A nanobody against an archaeal HicA family toxin

A lysine projects from a strand of our target, an archaeal HicA family toxin of a type II toxin-antitoxin system, placing a positive charge beside a hydrophobic patch. Every structure and binding verdict here comes from computation, not measurement.

Target sequence: MMKLPVISGKEMAKFLAGLGFMQIGQRGSHVIFLKEIAGRRCKPVVPLHSELAPGTLLSIIKQAGMTRKEFMELYYKR

Starting nanobody: EVQLVESGGGLVQPGGSLTLSCAASGSNFIFYDMAWYRQAPGKKRELVAEIVPFARTAYMDSVKGRFTISRDNAKNSVYLQMNSLRAEDTAVYYCAAIKTPGTGTKTYHWGQGTLVTVSS

Here is the predicted structure of the unmutated complex.
């Protein structure tokens, strides 16, 4: 079982942009993304912390419309 | 630059089945949204089915329950399983790879198309 990576908010934001999420705004240190997937609007919010806590990373993954497993497969195949 | 080659088209009877394949070459396949479009004579090209990198799918209403899009990221391939085919499904089917830049319009990369004819 692969572990969740330890990554920055900036790295996570770059990963989402690479999956076609569009940055639609920023609130302080939080960047707001959007991608419409299967008719639903997925709007993950990414704190630009130097290191994302595991719970925060999991929340972003869910907001982006992915399971943990799907994220791990894409992240480690990048 | 991604390049796409469709295959699997042909002549099939109403009620029959056919599987289309799209082989992708070039970089970054796993990060593209992939789709099948079709174009019948005299009609606009229309979206049939789409699939994002993490396997979420969408279909046009007229094909729901009959068509299934899938992707195999290890093989850089996308498939369209077409069941219960009807005469109105006759068209040239195009594979598309879609990149959505963060601030702009979607960029489409198209294959050359594969003809599906549904006829007795």
């Amino acid at each position: 079982m692969m572990k969740l990576p330890v990554i920055s908010g900036k790295e996570m934001a770059k990963f989402l942009a690479g999956l076609g999420f569009m940055q639609i705004g920023q609130r302080g240190s939080h960047v707001i993304f959007l991608k419409e997937i299967a008719g639903r609007r997925c709007k993950p919010v990414v704190p630009l912390h130097s290191e994302l806590a595991p719970g925060t990373l999991l929340s972003i993954i869910k907001q982006a419309g992915m399971t943990r497993k799907e994220f791990m497969e894409l992240y480690y195949k990048r | 630059e991604v390049q796409l080659v469709e295959s699997g088209g042909g002549l099939v009877q109403p009620g029959g089945s056919l599987t289309l394949s799209c082989a992708a070459s070039g970089s970054n396949f796993i990060f593209y949204d992939m789709a099948w479009y079709r174009q019948a004579p005299g009609k606009k090209r229309e979206l049939v089915a789409e699939i994002v990198p993490f396997a979420r799918t969408a279909y046009m209403d007229s094909v729901k329950g009959r068509f299934t899009i899938s992707r195999d990221n290890a093989k850089n391939s996308v498939y369209l399983q077409m069941n219960s085919l009807r005469a109105e499904d006759t068209a040239v089917y195009y594979c598309a790879a879609i990149k959505t830049p963060g601030t702009g319009t979607k960029t489409y990369h198209w294959g050359q198309g594969t003809l599906v004819t549904v006829s007795s």

Numbering is sequential along each chain, not by an antibody scheme. Residues are the nanobody's unless marked as the target's.

1. Phe31 touches target Leu19 and Arg78, Asp33 salt-bridges target Lys35, Val52 meets target Lys35 and Ile37, and Ala58 meets target Ala38. Does F31E+D33W+V52L+A58M make a weaker binder? Result: Yes, far weaker in the prediction. No reliable pose emerges. Losing the salt bridge may contribute, but the mutations cannot be separated.

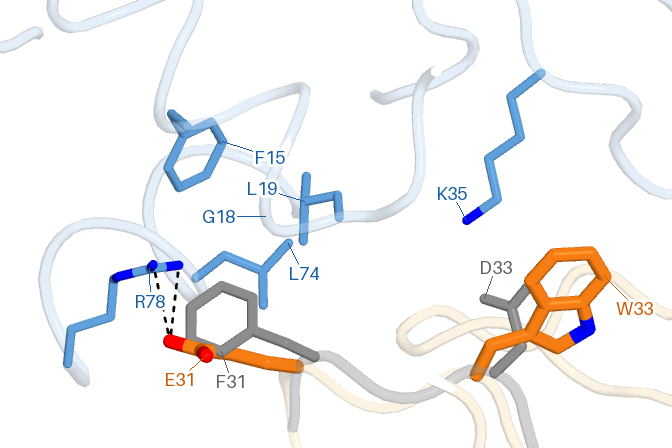
F31E and D33W near target Leu19, Lys35 and Arg78, with old side chains gray, new ones orange and target residues blue. In every panel, a dashed line is a polar contact in that particular model; a bond that most other predictions lack is treated as absent in the text.

2. Pro53 rests against target Leu19 and Leu74, and Ala58 against target Ala38; Thr103 grazes target Met22, while Gly104 has no steady partner. How is binding affected by P53Y+A58T+T103L+G104T? Result: Negatively, the model predicts. The pose is uncertain; tyrosine may be too bulky for proline's place.

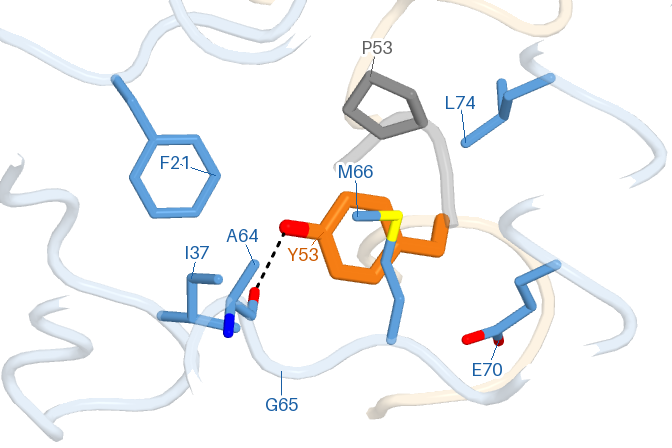
P53Y near target Ile37, Met66 and Leu74.

3. Phe31, in CDR1, lies against target Leu19 and Arg78. What is the verdict on F31N? Result: Unfavorable, with weaker predicted binding. Asn31 touches target Gly18, and Ile30 picks up target Arg78, apparently too little here to replace the ring's packing.

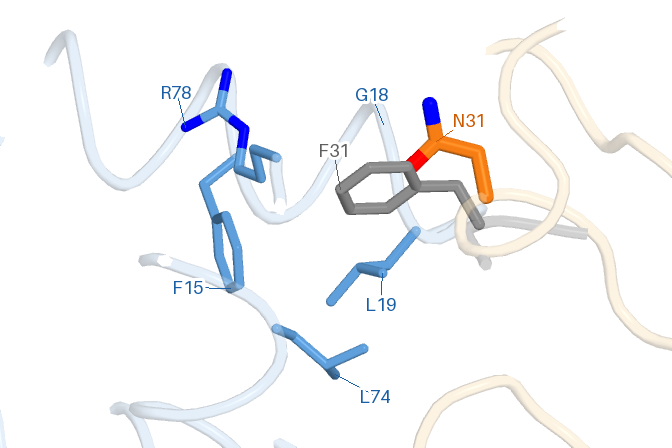
F31N near target Gly18, Leu19 and Arg78.

4. Arg56, in CDR2, leans on target Ile37, hydrogen-bonds to the backbone of target Gly65 and salt-bridges target Glu70. What should we expect from R56S? Result: Binding is likely impaired relative to the current lead. Ser56 hydrogen-bonds to target Arg40, but probably lacks the reach and charge to do arginine's work.

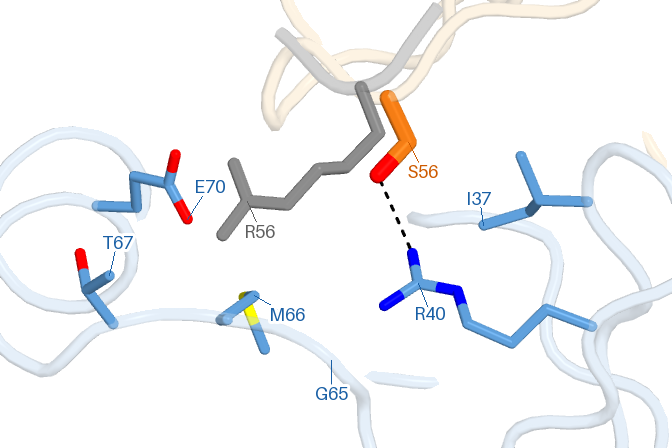
R56S near target Ile37, Arg40, Gly65 and Glu70.

5. Asp33, in CDR1, pairs with target Lys35. Is the D33E variant at least as good as the current lead? Result: No, it is predicted to fall far short. The model cannot place it confidently. Glutamate keeps the charge but adds a methylene, suggesting that geometry matters here.

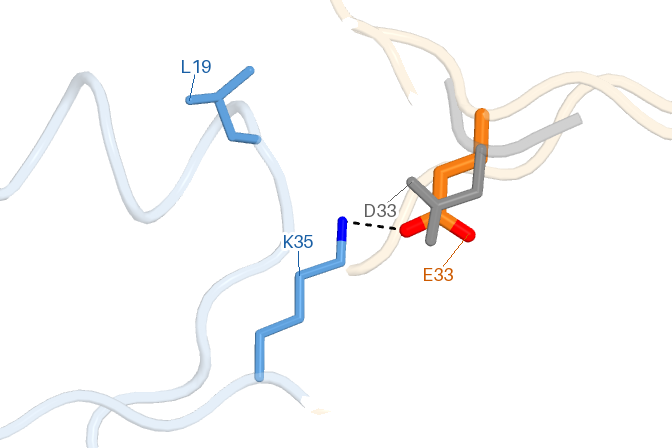
D33E near target Leu19 and Lys35.

6. Phe54, in CDR2, nestles among target Phe21, Ile37, Gly65, Met66, Glu70 and Leu74. Does F54V tighten or loosen the modelled complex? Result: It loosens it. No dependable pose remains. Valine is hydrophobic too, but presumably too small to cover this patch.

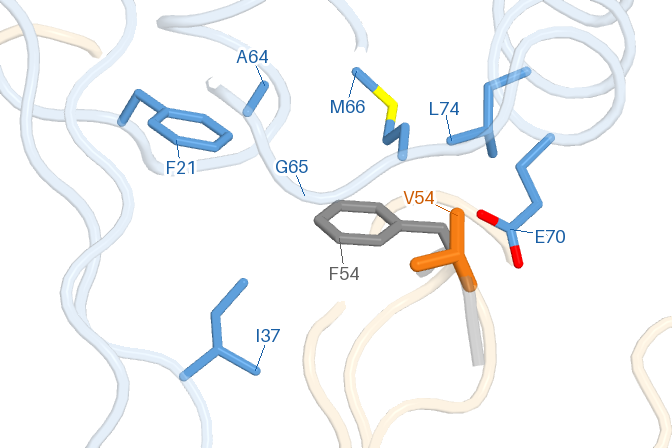
F54V near target Phe21, Ile37, Met66 and Leu74.

7. Pro101, in CDR3, has no steady target contact. Does P101Y make a weaker binder? Result: No, a stronger one by prediction, and it becomes the current lead. Tyr101 only brushes target Met22, and Ala58 eases away from target Ala38, so contacts hardly explain the gain.

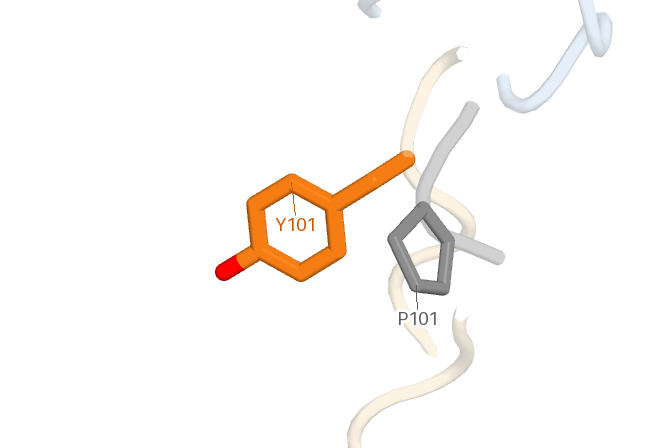
P101Y, with no target residue close enough to draw.

8. Thr57, in CDR2, just grazes target Ala38. How is binding affected by T57A? Result: Positively in the model, so T57A joins P101Y in the current lead. Ala57 grazes the same residue, and Phe54 loses contact with target Gly65. Neither observation accounts for the improvement.

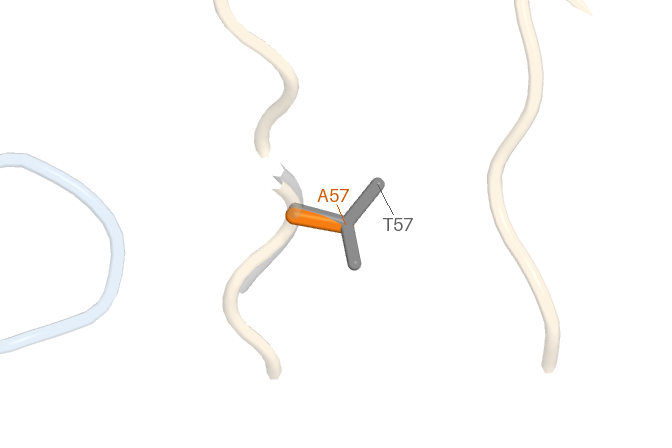
T57A, with no target residue near enough to show.

9. Ala57 and Ala58 skim target Ala38, while Tyr101 and Gly104 skim target Met22. What is the verdict on A57V+A58S+Y101G+G104E? Result: Unfavorable, with weaker computed binding. Gly101 has no steady partner, and Gly102 loses its backbone hydrogen bond with target Gln23. Thr100 trades packing for a hydrogen bond to target Gly20's backbone, and Phe54 regains target Gly65. CDR3 may be seated less well.

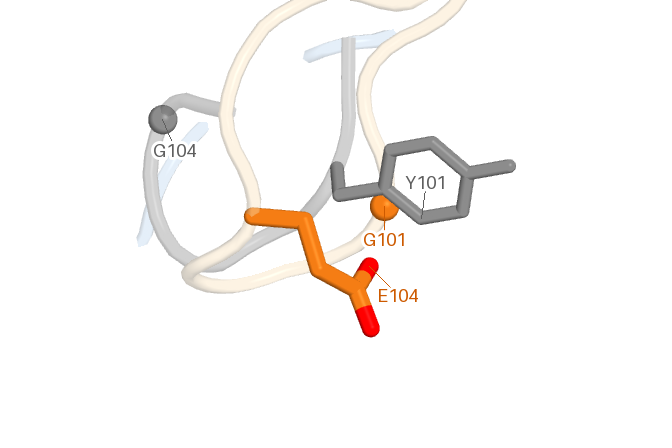
G104E and Y101G, with the old binder laid onto the new pose.

10. Ile30 touches target Lys77, Asp33 pairs with target Lys35, and Tyr101 and Thr103 brush target Met22. What should we expect from I30L+D33S+Y101D+T103S? Result: Binding is likely much impaired relative to the current lead. No trustworthy pose appears. Neutral serine cannot form the salt bridge, making it one plausible cause.

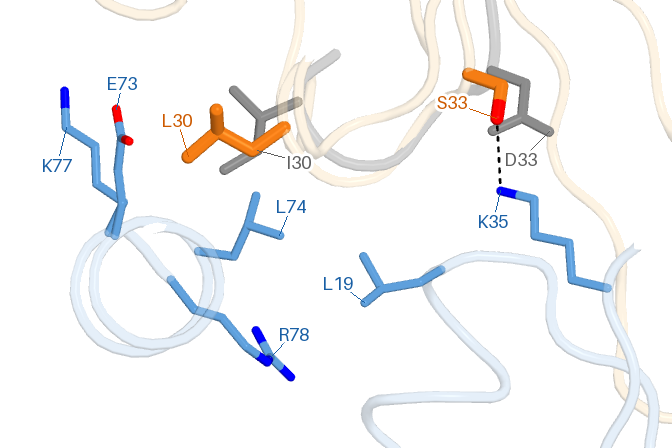
I30L and D33S near target Lys35 and Lys77.

11. Asn28 has no steady partner, Val52 meets target Ile37, Lys99 hydrogen-bonds to target Gly18's backbone, and Tyr101 grazes target Met22. Does N28D+V52T+K99R+Y101A at least match the current lead? Result: No, its predicted binding falls short. Thr52 keeps its contact and Ala58 regains target Ala38, but Arg99 merely brushes target Gly18, and Asp28 and Ala101 hold nothing steadily. A hydroxyl beside target Ile37, or the missing tyrosine, could be responsible.

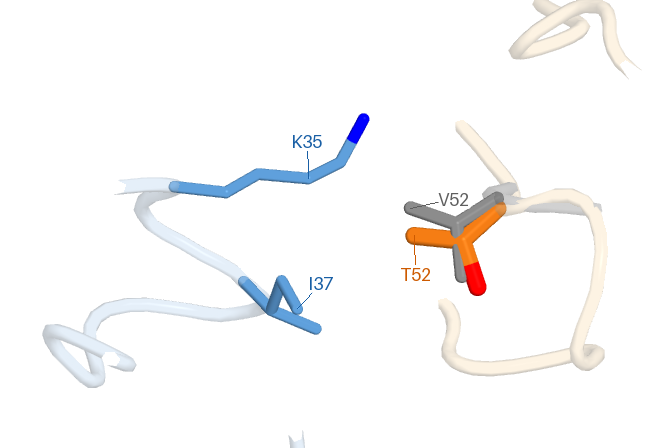
V52T near target Lys35 and Ile37.

12. Val52 rests on target Ile37 and Thr100 on target Gly20; Tyr101 and Gly104 skim target Met22. Does V52A+T100S+Y101H+G104Q tighten or loosen the modelled complex? Result: It loosens it greatly. Ser100 and Gln104 keep the old contacts and Ala58 regains target Ala38, but His101 has no steady partner. Ala52 scarcely reaches target Ile37, and Gly102 loses its bond to target Gln23; both losses may contribute.

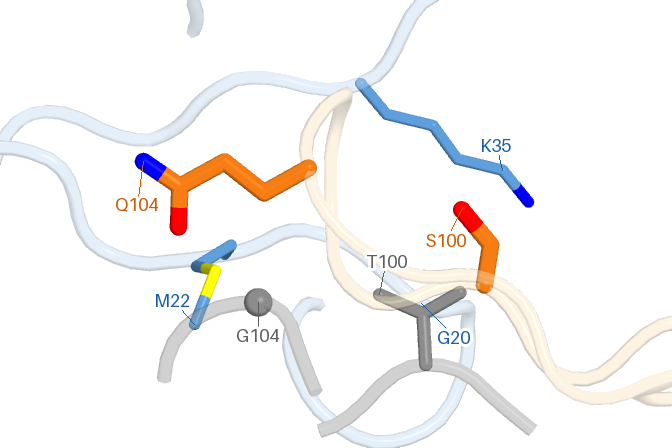
T100S and G104Q near target Gly20, Met22 and Lys35.

13. Ile30 meets target Lys77; Phe54 covers target Ile37, Met66, Glu70 and Leu74; Thr100 touches target Gly20; Gly102 bonds to target Gln23. Does I30Y+F54Y+T100V+G102L make a weaker binder? Result: Yes, far weaker as computed. Yet those contacts persist. Tyr30 adds a hydrogen bond to target Lys77, Tyr54 touches target Gly65 and bonds to target Ala64's backbone, and Leu102 reaches target Ala17. The contacts leave this loss unexplained.

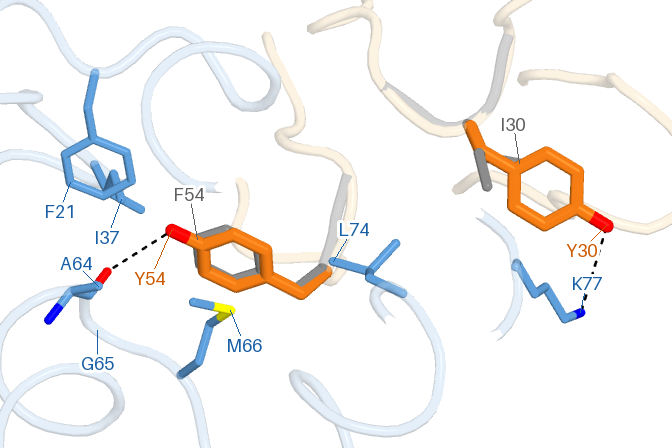
F54Y and I30Y near target Ile37, Ala64 and Lys77.

14. Thr103, in CDR3, lightly touches target Met22. How is binding affected by T103S? Result: Not appreciably in the prediction, and the current lead stays. Ser103 makes the same glancing contact, so threonine's methyl seems dispensable.

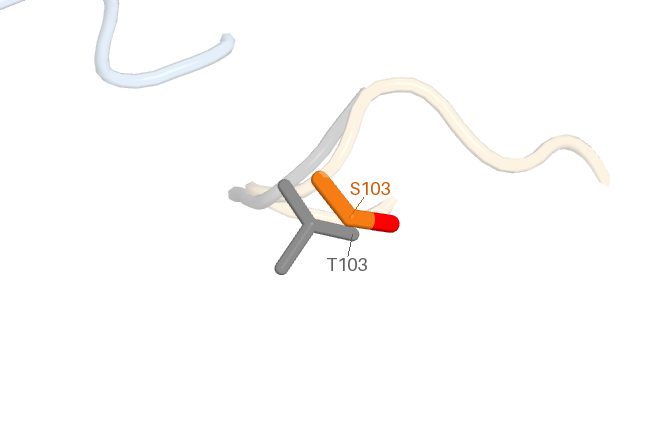
T103S, with no target residue within drawing distance.

15. Phe31 lies against target Leu19 and Arg78, Ala55 lacks a steady partner, Lys99 bonds to target Gly18's backbone, and Thr103 grazes target Met22. What is the verdict on F31N+A55G+K99R+T103S? Result: Favorable, with stronger predicted binding, and all four enter the current lead. Asn31 now hydrogen-bonds to target Gly18's backbone, which Arg99 releases. Gly55 stays free, and Ser103 still grazes. Val52, Phe54 and Ala58 gain target Lys35, Leu19 and Ala38 respectively, while Ile30 leaves target Lys77. F31N alone hurts the starting design, so context seems to matter: perhaps Asn31 inherits Lys99's role while glycine lets CDR2 settle.

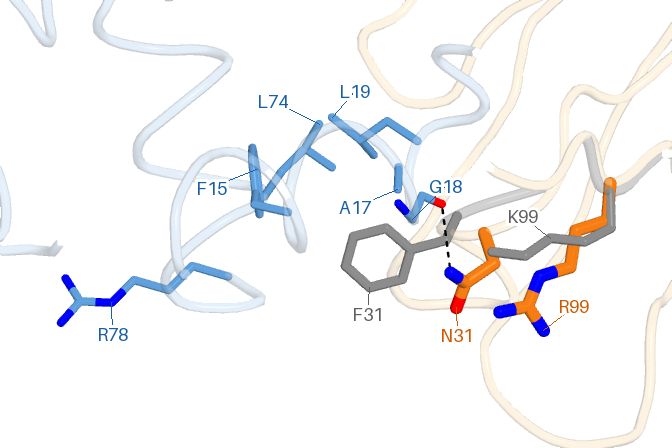
F31N and K99R near target Gly18, Leu19 and Arg78.

16. Asn31 bonds to target Gly18, Asp33 pairs with target Lys35, Pro53 touches target Leu19, and Arg56 engages target Ile37, Gly65 and Glu70. What should we expect from N31F+D33P+P53Y+R56N? Result: Binding is likely severely impaired relative to the current lead. The pose is unreliable. Removing the salt-bridging side chains is a plausible cause, though no mutation is isolated.

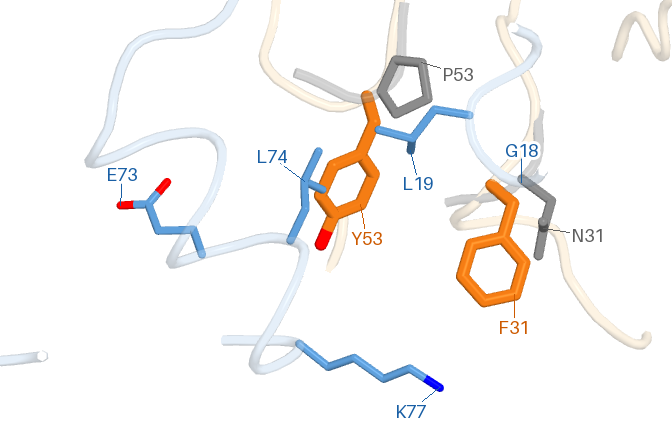
N31F and P53Y near target Gly18, Leu19 and Leu74, with the variant laid onto the earlier design's pose.

The best design comes from trial 15. It carries F31N+A55G+T57A+K99R+P101Y+T103S, has a confidently modelled interface, and is predicted to bind far better than the start.

Final nanobody: EVQLVESGGGLVQPGGSLTLSCAASGSNFINYDMAWYRQAPGKKRELVAEIVPFGRAAYMDSVKGRFTISRDNAKNSVYLQMNSLRAEDTAVYYCAAIRTYGSGTKTYHWGQGTLVTVSS

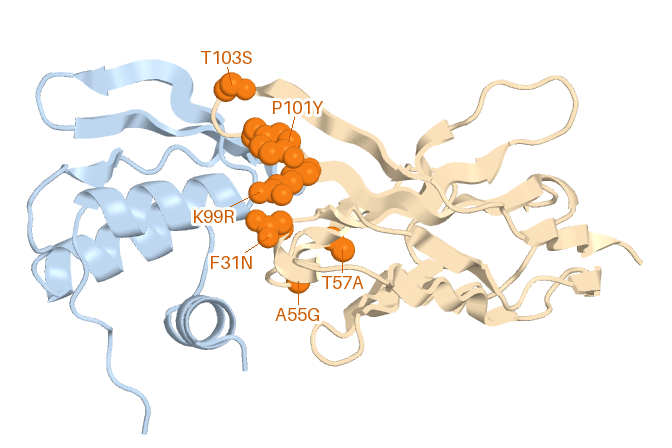
The final complex, with the target pale blue, the binder pale orange and side chains that differ from the start as orange spheres.

So what does this target want? The predictions favor a short acid, Asp33, facing target Lys35; a large hydrophobic ring, Phe54, over target Leu19, Ile37, Met66 and Leu74; and a long positive side chain, Arg56, reaching target Gly65 and Glu70. Single mutations support each preference.

More tentatively, they favor compact nonpolar Val52 and Pro53, with Thr100 against target Gly20 and Gly102 paired backbone to backbone with target Gln23. Ala57 and Tyr101 improve predicted binding despite little contact, while Asn31 appears in an improved design only alongside other mutations.

The predictions argue against lengthening or neutralizing the acid, shrinking the ring, or trading the arginine for a short neutral residue. They also caution against assuming that added contacts mean a better design.